Mutating a minibinder against cell wall assembly regulator SMI1

The target, cell wall assembly regulator SMI1 from Mycobacteriales (possibly one domain of it): MHPLVARLDAALAANYPNLCKSLGPGSSQQDLDELEDFFGAALPAAYRDFLAWRGPQPDAVDSTGDIYIRTYGLTTAQRALEKVRMMRQLRAAEPGWRESVWWGEYYLPLMEHGGPELVIDVAGETRLKNDDGSSELFRSVPGQVVEFHHADEFREVHAPSLYLWLEALAITLERKLVEEYVWDDDSGRGAGVELDEPFDDVLRELAPAYPRYLPVLHQPHEFS

The starting minibinder: MTKRELYRRNRRLLSRIRKIAKELEEEYDVEPVTPAMSKDPRESSGVILLLFKGRVFKLKFDLKGMPPEEQYDEVEELIRDVVERYR

The predicted pose of the binder on its target:
Amino acid sequence: MHPLVARLDAALAANYPNLCKSLGPGSSQQDLDELEDFFGAALPAAYRDFLAWRGPQPDAVDSTGDIYIRTYGLTTAQRALEKVRMMRQLRAAEPGWRESVWWGEYYLPLMEHGGPELVIDVAGETRLKNDDGSSELFRSVPGQVVEFHHADEFREVHAPSLYLWLEALAITLERKLVEEYVWDDDSGRGAGVELDEPFDDVLRELAPAYPRYLPVLHQPHEFS
Amino acid sequence: MTKRELYRRNRRLLSRIRKIAKELEEEYDVEPVTPAMSKDPRESSGVILLLFKGRVFKLKFDLKGMPPEEQYDEVEELIRDVVERYR
């Protein structure tokens, strides 16, 4: 287990016992191998260990038993594979999206909630469209954590690396900066945390130059 | 509502839209269908991207004040309208 994932696990167990019980199992090595094969590049070791660590609560009615950053929760290797497949299909059908790197070839889903994603940009590549219509490759730090939303004009880059992002997550839980919430209703009993502003503050402390913004210059057709 | 309650509501809404989308992908041959809620947590609105006959379509939705059954019908109607118009 990667040291940062082990650190995260220890913080969860020590400080968030109800959440620890509510989270689902991590992804299987078989599912991670299938994702890697489809993705077309090696999965970062910390990413593999993070997805193998814990997942969303199984059979939850309404996205319960999770670690939330805004709308984003934990994902699985199977869901990550499906997302890469979908986004590559959409990108391939829209010529301007290949030119603008609307969905980067090596965007690796990190956190999800059915729509928008937090991803790792494994390649650290972004294309920018110049005023004359040509495009050029903008290179940034490989492994950066990027927020993807379908309609964004800019991608918000949350952290320069998965390692810094995991460290910030661990620090947030170690310092008990967020309150565990617990529910008990017709759908069952669970627990969760919302990492919003306290987590953003830790990220900014560790990487003061972030967030950064990368432009996305092309939008899909609107149905009318 | 608190910010947390708004995010939970929107995650629940998105989860329901995803379930509807999966059912409709096979029925209408519109795969993939990928919804996204507005970044403003106070809104029950967003967009759906779908691929149909080699084209990407962006559908806007607003489900504010709708019970779950009406939300299903609204999303289905949006996708069905694309299929019927561009069949």
């Amino acid at each position: 287990m990667h040291p940062l994932v082990a650190r995260l696990d220890a913080a969860l167990a020590a400080n968030y016992p109800n959440l620890c019980k509510s989270l689902g199992p991590g992804s299987s090595q078989q599912d991670l191998d299938e994702l890697e094969d489809f993705f077309g590049a090696a999965l970062p070791a910390a990413y593999r260990d993070f997805l193998a660590w814990r997942g969303p609560q199984p059979d939850a009615v309404d996205s319960t038993g999770d670690i939330y950053i805004r709308t984003y929760g934990l994902t699985t290797a199977q869901r990550a594979l499906e997302k890469v497949r979908m986004m590559r299909q959409l990108r391939a059908a829209e010529p301007g999206w290949r030119e603008s790197v609307w969905w980067g070839e090596y965007y690796l889903p990190l956190m999800e909630h059915g729509g928008p994603e937090l991803v790792i940009d494994v390649a650290g590549e972004t294309r920018l469209k110049n005023d004359d219509g040509s495009s050029e490759l903008f290179r940034s730090v490989p492994g950066q954590v990027v927020e993807f939303h379908h309609a964004d004009e800019f991608r918000e880059v949350h952290a320069p690396s998965l390692y810094l992002w995991l460290e910030a997550l661990a620090i947030t839980l170690e310092r008990k900066l967020v309150e565990e919430y617990v529910w008990d209703d017709d759908s069952g009993r669970g627990a969760g945390v919302e990492l919003d502003e306290p987590f953003d503050d830790v990220l900014r402390e560790l990487a003061p130059a972030y967030p950064r913004y990368l432009p996305v210059l092309h939008q899909p057709h609107e149905f009318s | 509502m608190t910010k947390r309650e708004l995010y939970r509501r929107n995650r629940r809404l998105l989860s329901r839209i995803r379930k509807i989308a999966k059912e409709l992908e096979e029925e209408y041959d519109v795969e993939p269908v990928t919804p996204a809620m507005s970044k403003d947590p106070r809104e029950s609105s967003g967009v759906i991207l779908l691929l149909f006959k080699g084209r990407v379509f962006k559908l806007k939705f607003d489900l504010k004040g709708m019970p779950p059954e009406e939300q299903y019908d609204e999303v289905e109607e949006l996708i069905r309208d694309v299929v019927e118009r561009y069949r």

Every structure and every effect on binding described here comes from computation, not from experiment.

Round 1. The P32K mutant should bind the target about as well as the starting design, which remains the running best. In the binder's first strand, P32 rests against the target's helical residues M86 and L90. Lysine keeps only M86, and binder T34 loses its backbone hydrogen bond to target H150. Neither loss carries a clear predicted cost.

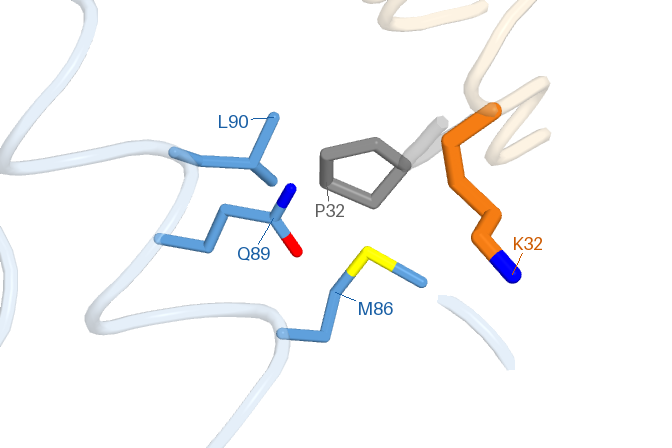
P32K beside target M86, Q89 and L90, with the old side chain gray, the new one orange and the target's residues blue. Only one of the repeated predictions is pictured each time, with dashes for its possible hydrogen bonds; some don't hold up in repeat predictions, and the text doesn't count them.

Round 2. If the binder is edited by K39A, L49H and Y86E, it is predicted to bind far less strongly, and the set is dropped. No reliable pose emerges, so only the old contacts can be read. Binder K39, in a loop, pairs with target E147 and D152; L49, in strand 2, lies against target W102, H150 and P220; and Y86, in helix 2, touches target F223. Removing a charge partner while making two hydrophobic contacts polar is plausibly too much, but the blame cannot be divided.

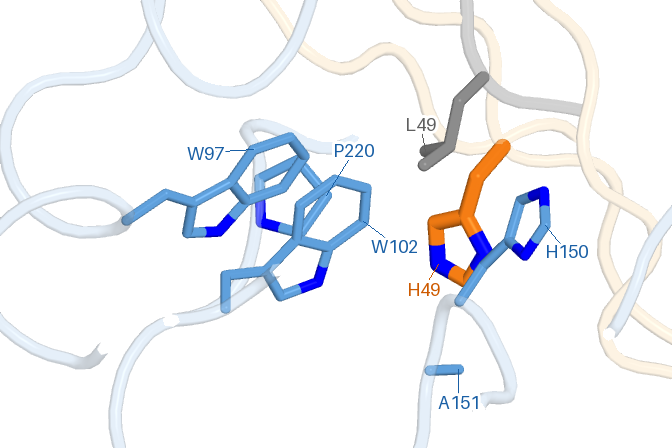
L49H, with the variant laid onto the earlier pose, near target W97, W102, H150 and P220.

Round 3. If A36I and Y86F were made, binding would probably be compromised, so neither is kept. Binder A36, in strand 1, fits against target P116 and H150. Isoleucine meets target G115 instead, and the pose shifts, while F86 no longer holds target F223. A branched side chain may be too bulky at 36, though the missing hydroxyl at 86 could also matter.

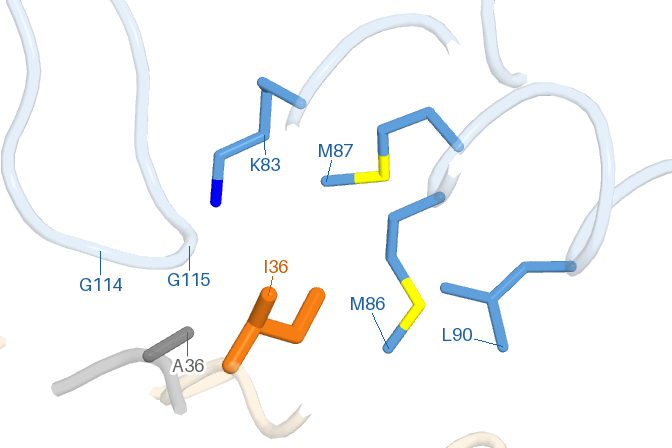
A36I, with the old binder laid onto the new pose, near target M87, G114 and G115.

Round 4. Applied to the running best, R8M, V47A and R85K are predicted to disfavor binding and are set aside. M8 in helix 1 and A47 in strand 2 only graze their former target partners, Y181 and H150 respectively. K85 in helix 2 still touches target F223 but lacks the arginine's hydrogen bond to the backbone of target S224. All three sites thin out together, so none can be singled out.

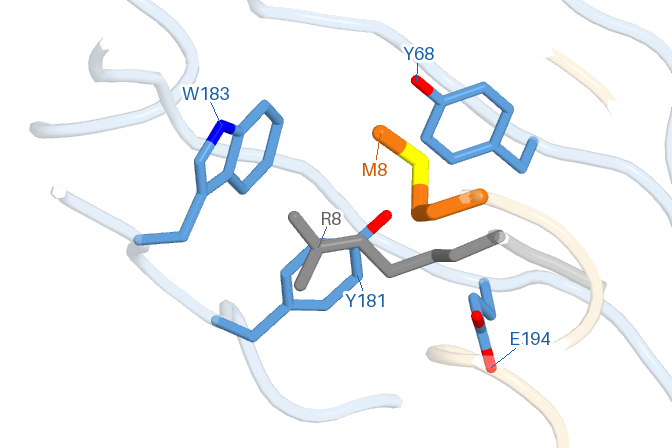
R8M near target Y68, Y181, W183 and E194.

Round 5. Should R8V and V82L be made, recognition of the target is expected to continue essentially unaltered, and the running best stands. The short valine at 8 gives up target Y181, while L82 in helix 2 meets target F223 as valine does. Unless the two changes offset each other, the Y181 contact seems dispensable in this design.

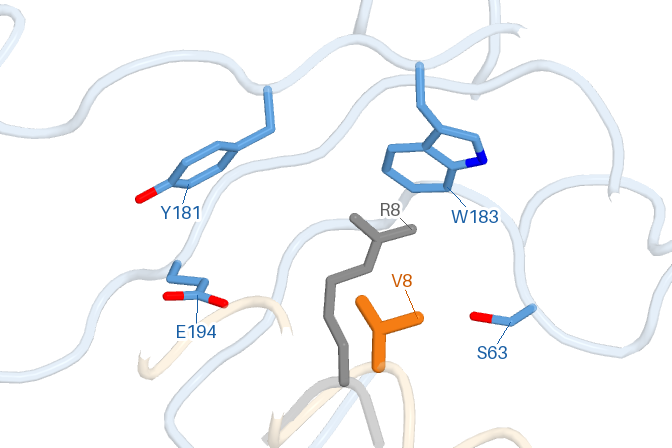
R8V near target S63, Y181, W183 and E194.

Round 6. I read A36L with L49Y as a predicted loss for binding, and the pair is discarded. L36 retains target H150 but trades P116 for G115. Y49 leaves target W102, H150 and P220 for L90 and W97. The pose shifts much as in round 3, with binder Y7 and R11 finding the same new partners. Both rounds enlarge position 36, which points to crowding there, although tyrosine may add to it.

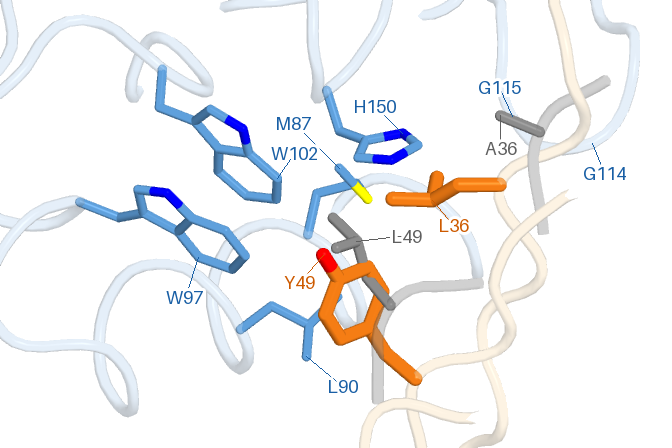
L49Y and A36L among target L90, W97, W102, G115 and H150.

Round 7. The L14K and D81L double mutant should bind less avidly than the running best, which is retained. In helix 1, K14 preserves the leucine's contact with target H113 and adds a hydrogen bond to its backbone. In helix 2, L81 still touches target F223. Elsewhere, binder R18, T34 and F57 lose their links to target G114, H150 and F223, respectively. The local contacts do not explain the decline.

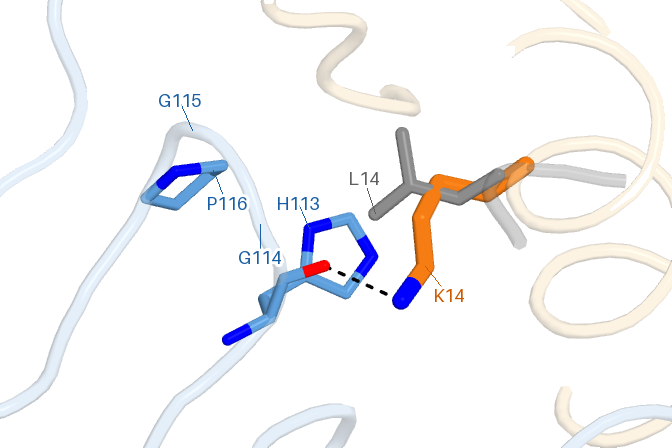
L14K beside target H113, G114, G115 and P116.

Round 8. If the binder is edited by Y7R, it is expected to bind about as strongly, so Y7 stays. This helix 1 tyrosine lies against target loop residues R70 and T71. Arginine keeps R70, loses T71 and forms a salt bridge with target D196. The new charge pair may simply repay the lost aromatic packing.

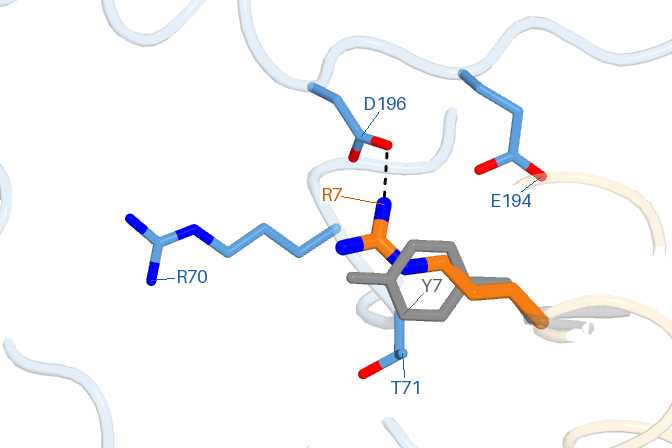
Y7R near target R70, T71, E194 and D196.

Round 9. If R85M were made, binding would probably be untouched, and it is not adopted. Methionine gives up both the contact with target F223 and the hydrogen bond to target S224, and neighboring binder Y86 also leaves F223. This end of helix 2 appears to contribute little, which makes R85K a less likely cause of the loss in round 4.

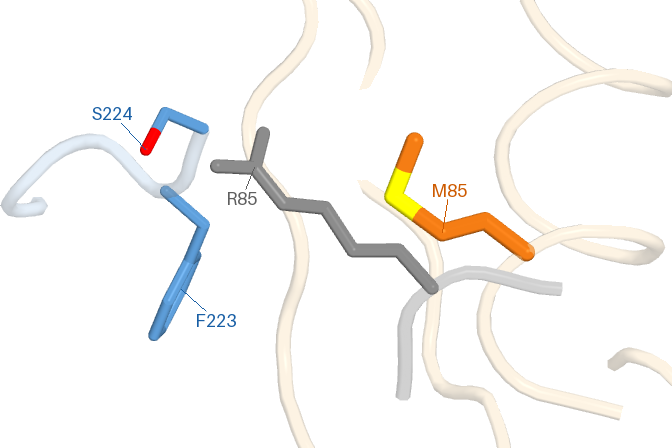
R85M near target F223 and S224.

Round 10. Applied together, T34S, K58R and I79L are predicted to favor binding, and the triple mutant becomes the running best. In strand 1, S34 keeps the backbone hydrogen bond to target H150, adds another hydrogen bond to that residue and touches target M86. In strand 3, R58 only brushes target P220 and F223, losing the backbone pairing that K58 makes with target H221 and F223. Position 79, in helix 2, has no lasting target contact either way. Serine is the most visible source of gain, but it is not tested alone.

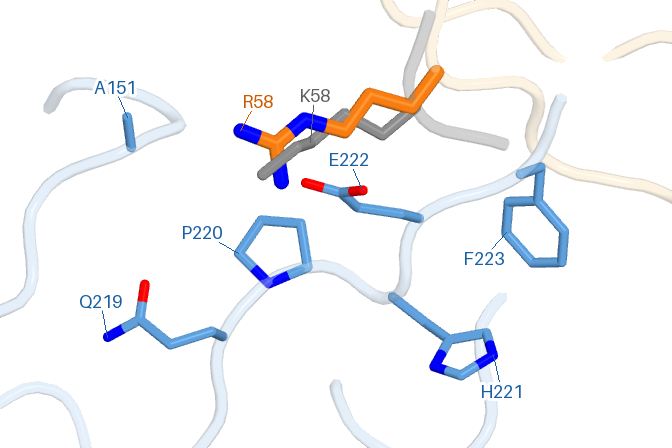
K58R near target P220, H221, E222 and F223.

Round 11. Should P32A be made, recognition of the target is expected to improve, and this mutant takes over as the running best. Alanine holds target M86 and L90 while releasing Q89, which binder L51 now picks up. Binder V47 and L49 also reach target F223. Lysine removes the proline too, without benefit on the earlier background, so small size may be what lets the sheet settle against the target helix.

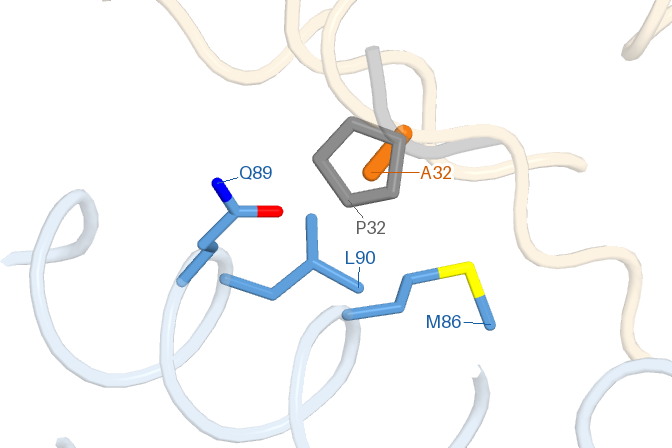
P32A beside target M86, Q89 and L90.

Round 12. To my eye, K19D is a predicted non-event for binding, and K19 stays. This helix 1 lysine only skims target V61, and aspartate has no persistent partner. Reversing a charge at the fringe of the interface apparently matters little.

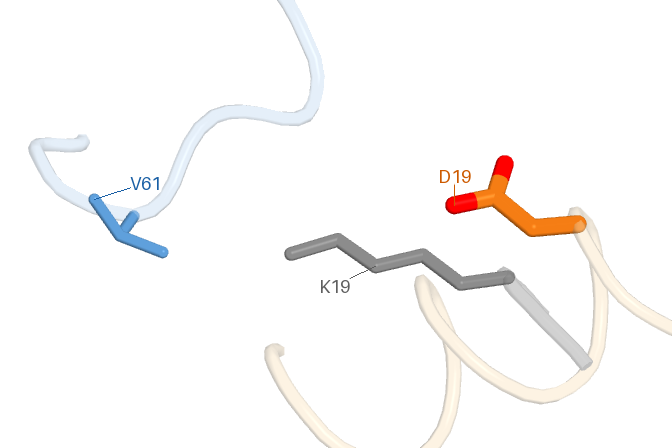
K19D near target V61.

Round 13. The A36M and K39E double mutant should bind less avidly than the running best and is not kept. Binder K39 touches target H149 and pairs with D152, whereas E39 sits close to the like charges of target E147 and D152. M36 exchanges target P116 for M87 and G115, and binder M37 loses its backbone hydrogen bond to target H149. Repulsion at 39 and bulk at 36 are both plausible causes.

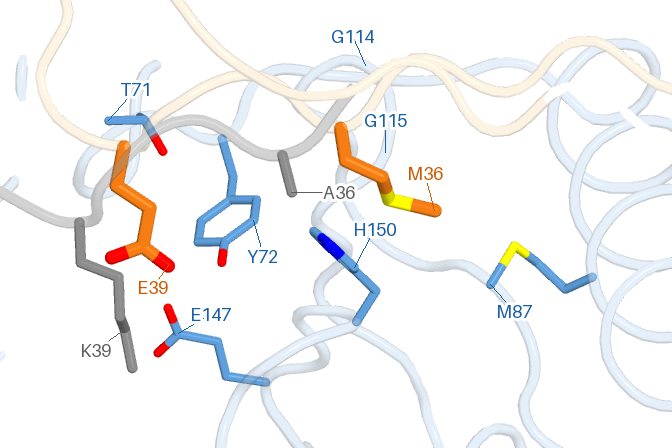
A36M and K39E among target M87, G115, E147 and H150.

Round 14. If the binder is edited by V47R and L51E, it is predicted to bind about as strongly, so the running best is unchanged. Both positions lie in strand 2. R47 keeps target F223 and adds A151, and E51 adds a hydrogen bond to the leucine's existing partner, target Q89. Binder P35 meanwhile loses its backbone pairing with target G115. These sites seem to accept charged side chains without net profit.

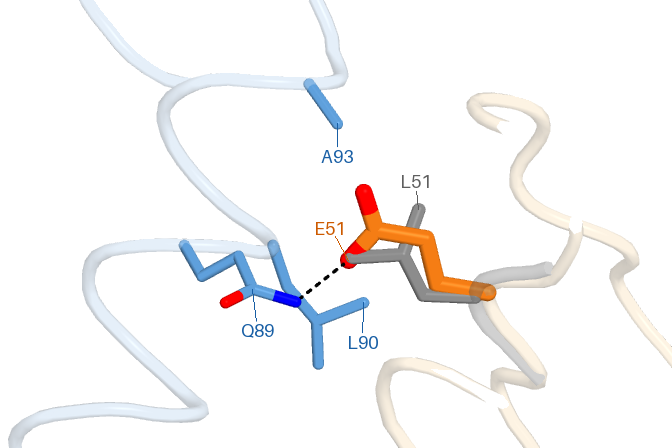
L51E beside target Q89, L90 and A93.

Round 15. If S15T and K60H were made, binding would probably be unaffected, and neither is carried forward. In helix 1, threonine is as loosely placed against target V61 and D62 as serine. In strand 3, histidine trades the lysine's contact with target S224 for a glancing one with E222. Both positions look peripheral in this pose.

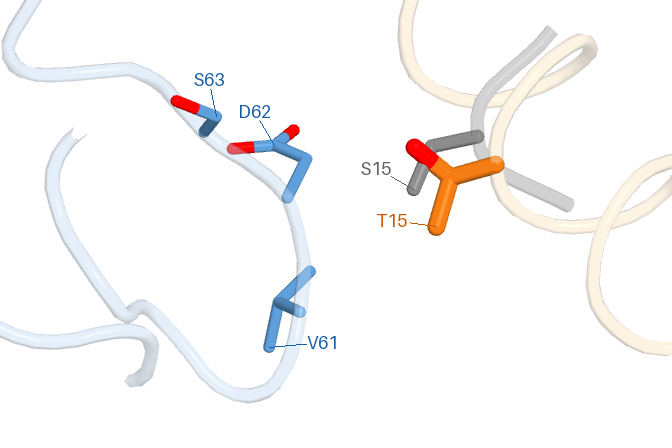
S15T near target V61, D62 and S63.

Round 16. Applied to the running best, V47L is predicted to be binding-neutral, so valine stays. Leucine meets target F223 just as valine does, and its extra carbon finds no new partner.

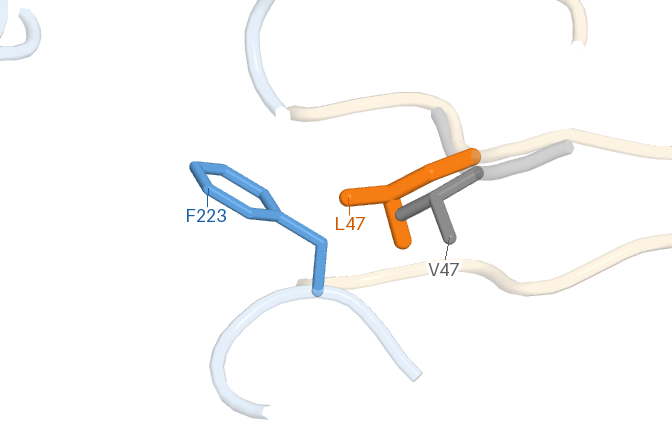
V47L beside target F223.

Round 17. Should R12S, V47M and L51V be made, recognition of the target is expected to deteriorate sharply, and the set is dropped. Binder R12, in helix 1, forms a salt bridge with target D62 and a hydrogen bond with target S187; serine makes neither and hardly reaches D62. M47 keeps target F223, while V51 leaves target Q89 and only grazes L90 and A93. Binder P35 and A36 also slip from target G115 and P116. Since position 47 tolerates leucine and arginine, I suspect R12S most, with L51V possibly contributing.

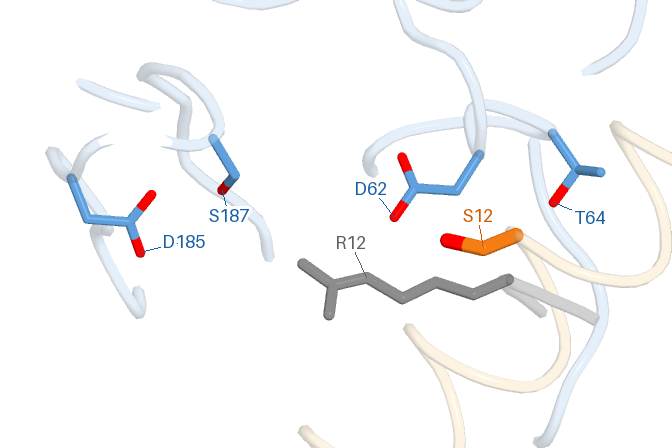
R12S near target D62, T64, D185 and S187.

Round 18. As I see it, S34K with L49V is a predicted gain for binding, and the pair joins the running best. Serine at 34 contacts only target M86 and H150. Lysine extends along target M86, M87, L90, F148 and H150, forms a salt bridge with target E117 and hydrogen-bonds to the backbone of target G115. Its hydrocarbon stem suits the hydrophobic lining and its amine finds polar partners, apparently outweighing the nearby like charge of target K83. V49 keeps only target L90, giving up W97, W102, H150 and F223. Lysine looks like the driver, but the smaller valine may help it fit, and the two are not separated.

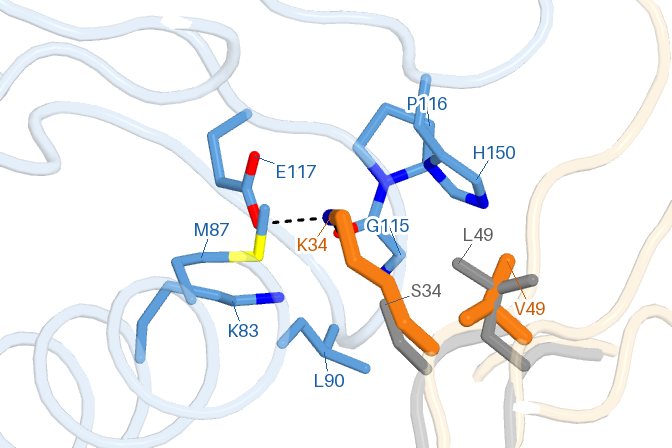
S34K and L49V among target K83, M87, L90, G115, E117 and H150.

The round 18 design is the best overall, with a confidently modelled interface and far better predicted binding than the start. It differs from the start by P32A, T34K (by way of serine), L49V, K58R and I79L.

The final sequence: MTKRELYRRNRRLLSRIRKIAKELEEEYDVEAVKPAMSKDPRESSGVIVLLFKGRVFRLKFDLKGMPPEEQYDEVEELLRDVVERYR

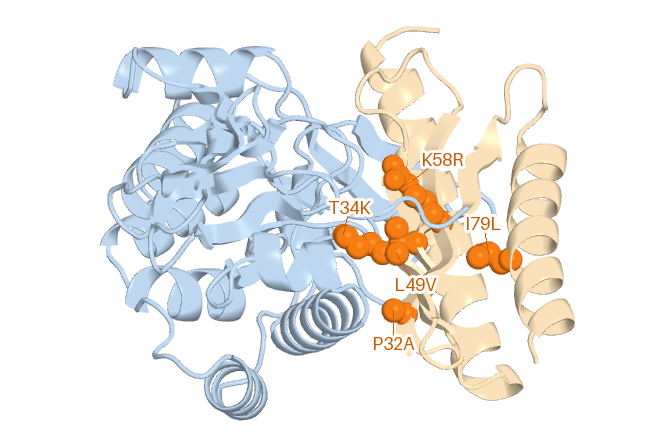
The whole final complex, with the target pale blue, the binder pale orange and the side chains that differ from the start shown as orange spheres.

For this target, the predictions favor an interface centered on the binder's first strand and the loop after it. Alanine suits position 32, against target M86 and L90. Lysine at 34, alongside valine at 49, runs over a hydrophobic patch to target E117, while the backbone at 34 and 37 hydrogen-bonds to target H150 and H149. Position 36 appears to need a small side chain beside target P116 and H150, and position 39 a positive one facing target E147, D152 and E156.

Helix 1 supplies a second, basic surface. Binder R4, R8 and R11 pair with target E194, and K3 with target E197, though R8 is replaceable in the starting design. Arginine at 12, beside target D62, looks worth keeping. Hydrophobic binder residues V49, L51 and V56 cover the patch formed by target L90 and W97, while positions 7, 15, 19, 47, 60 and 85 tolerate some change without predicted gain.

The predictions argue against enlarging 36, removing or reversing the charge at 39, shortening 12, and placing histidine or tyrosine at 49. Each of these warnings is an inference from mutations made in combination.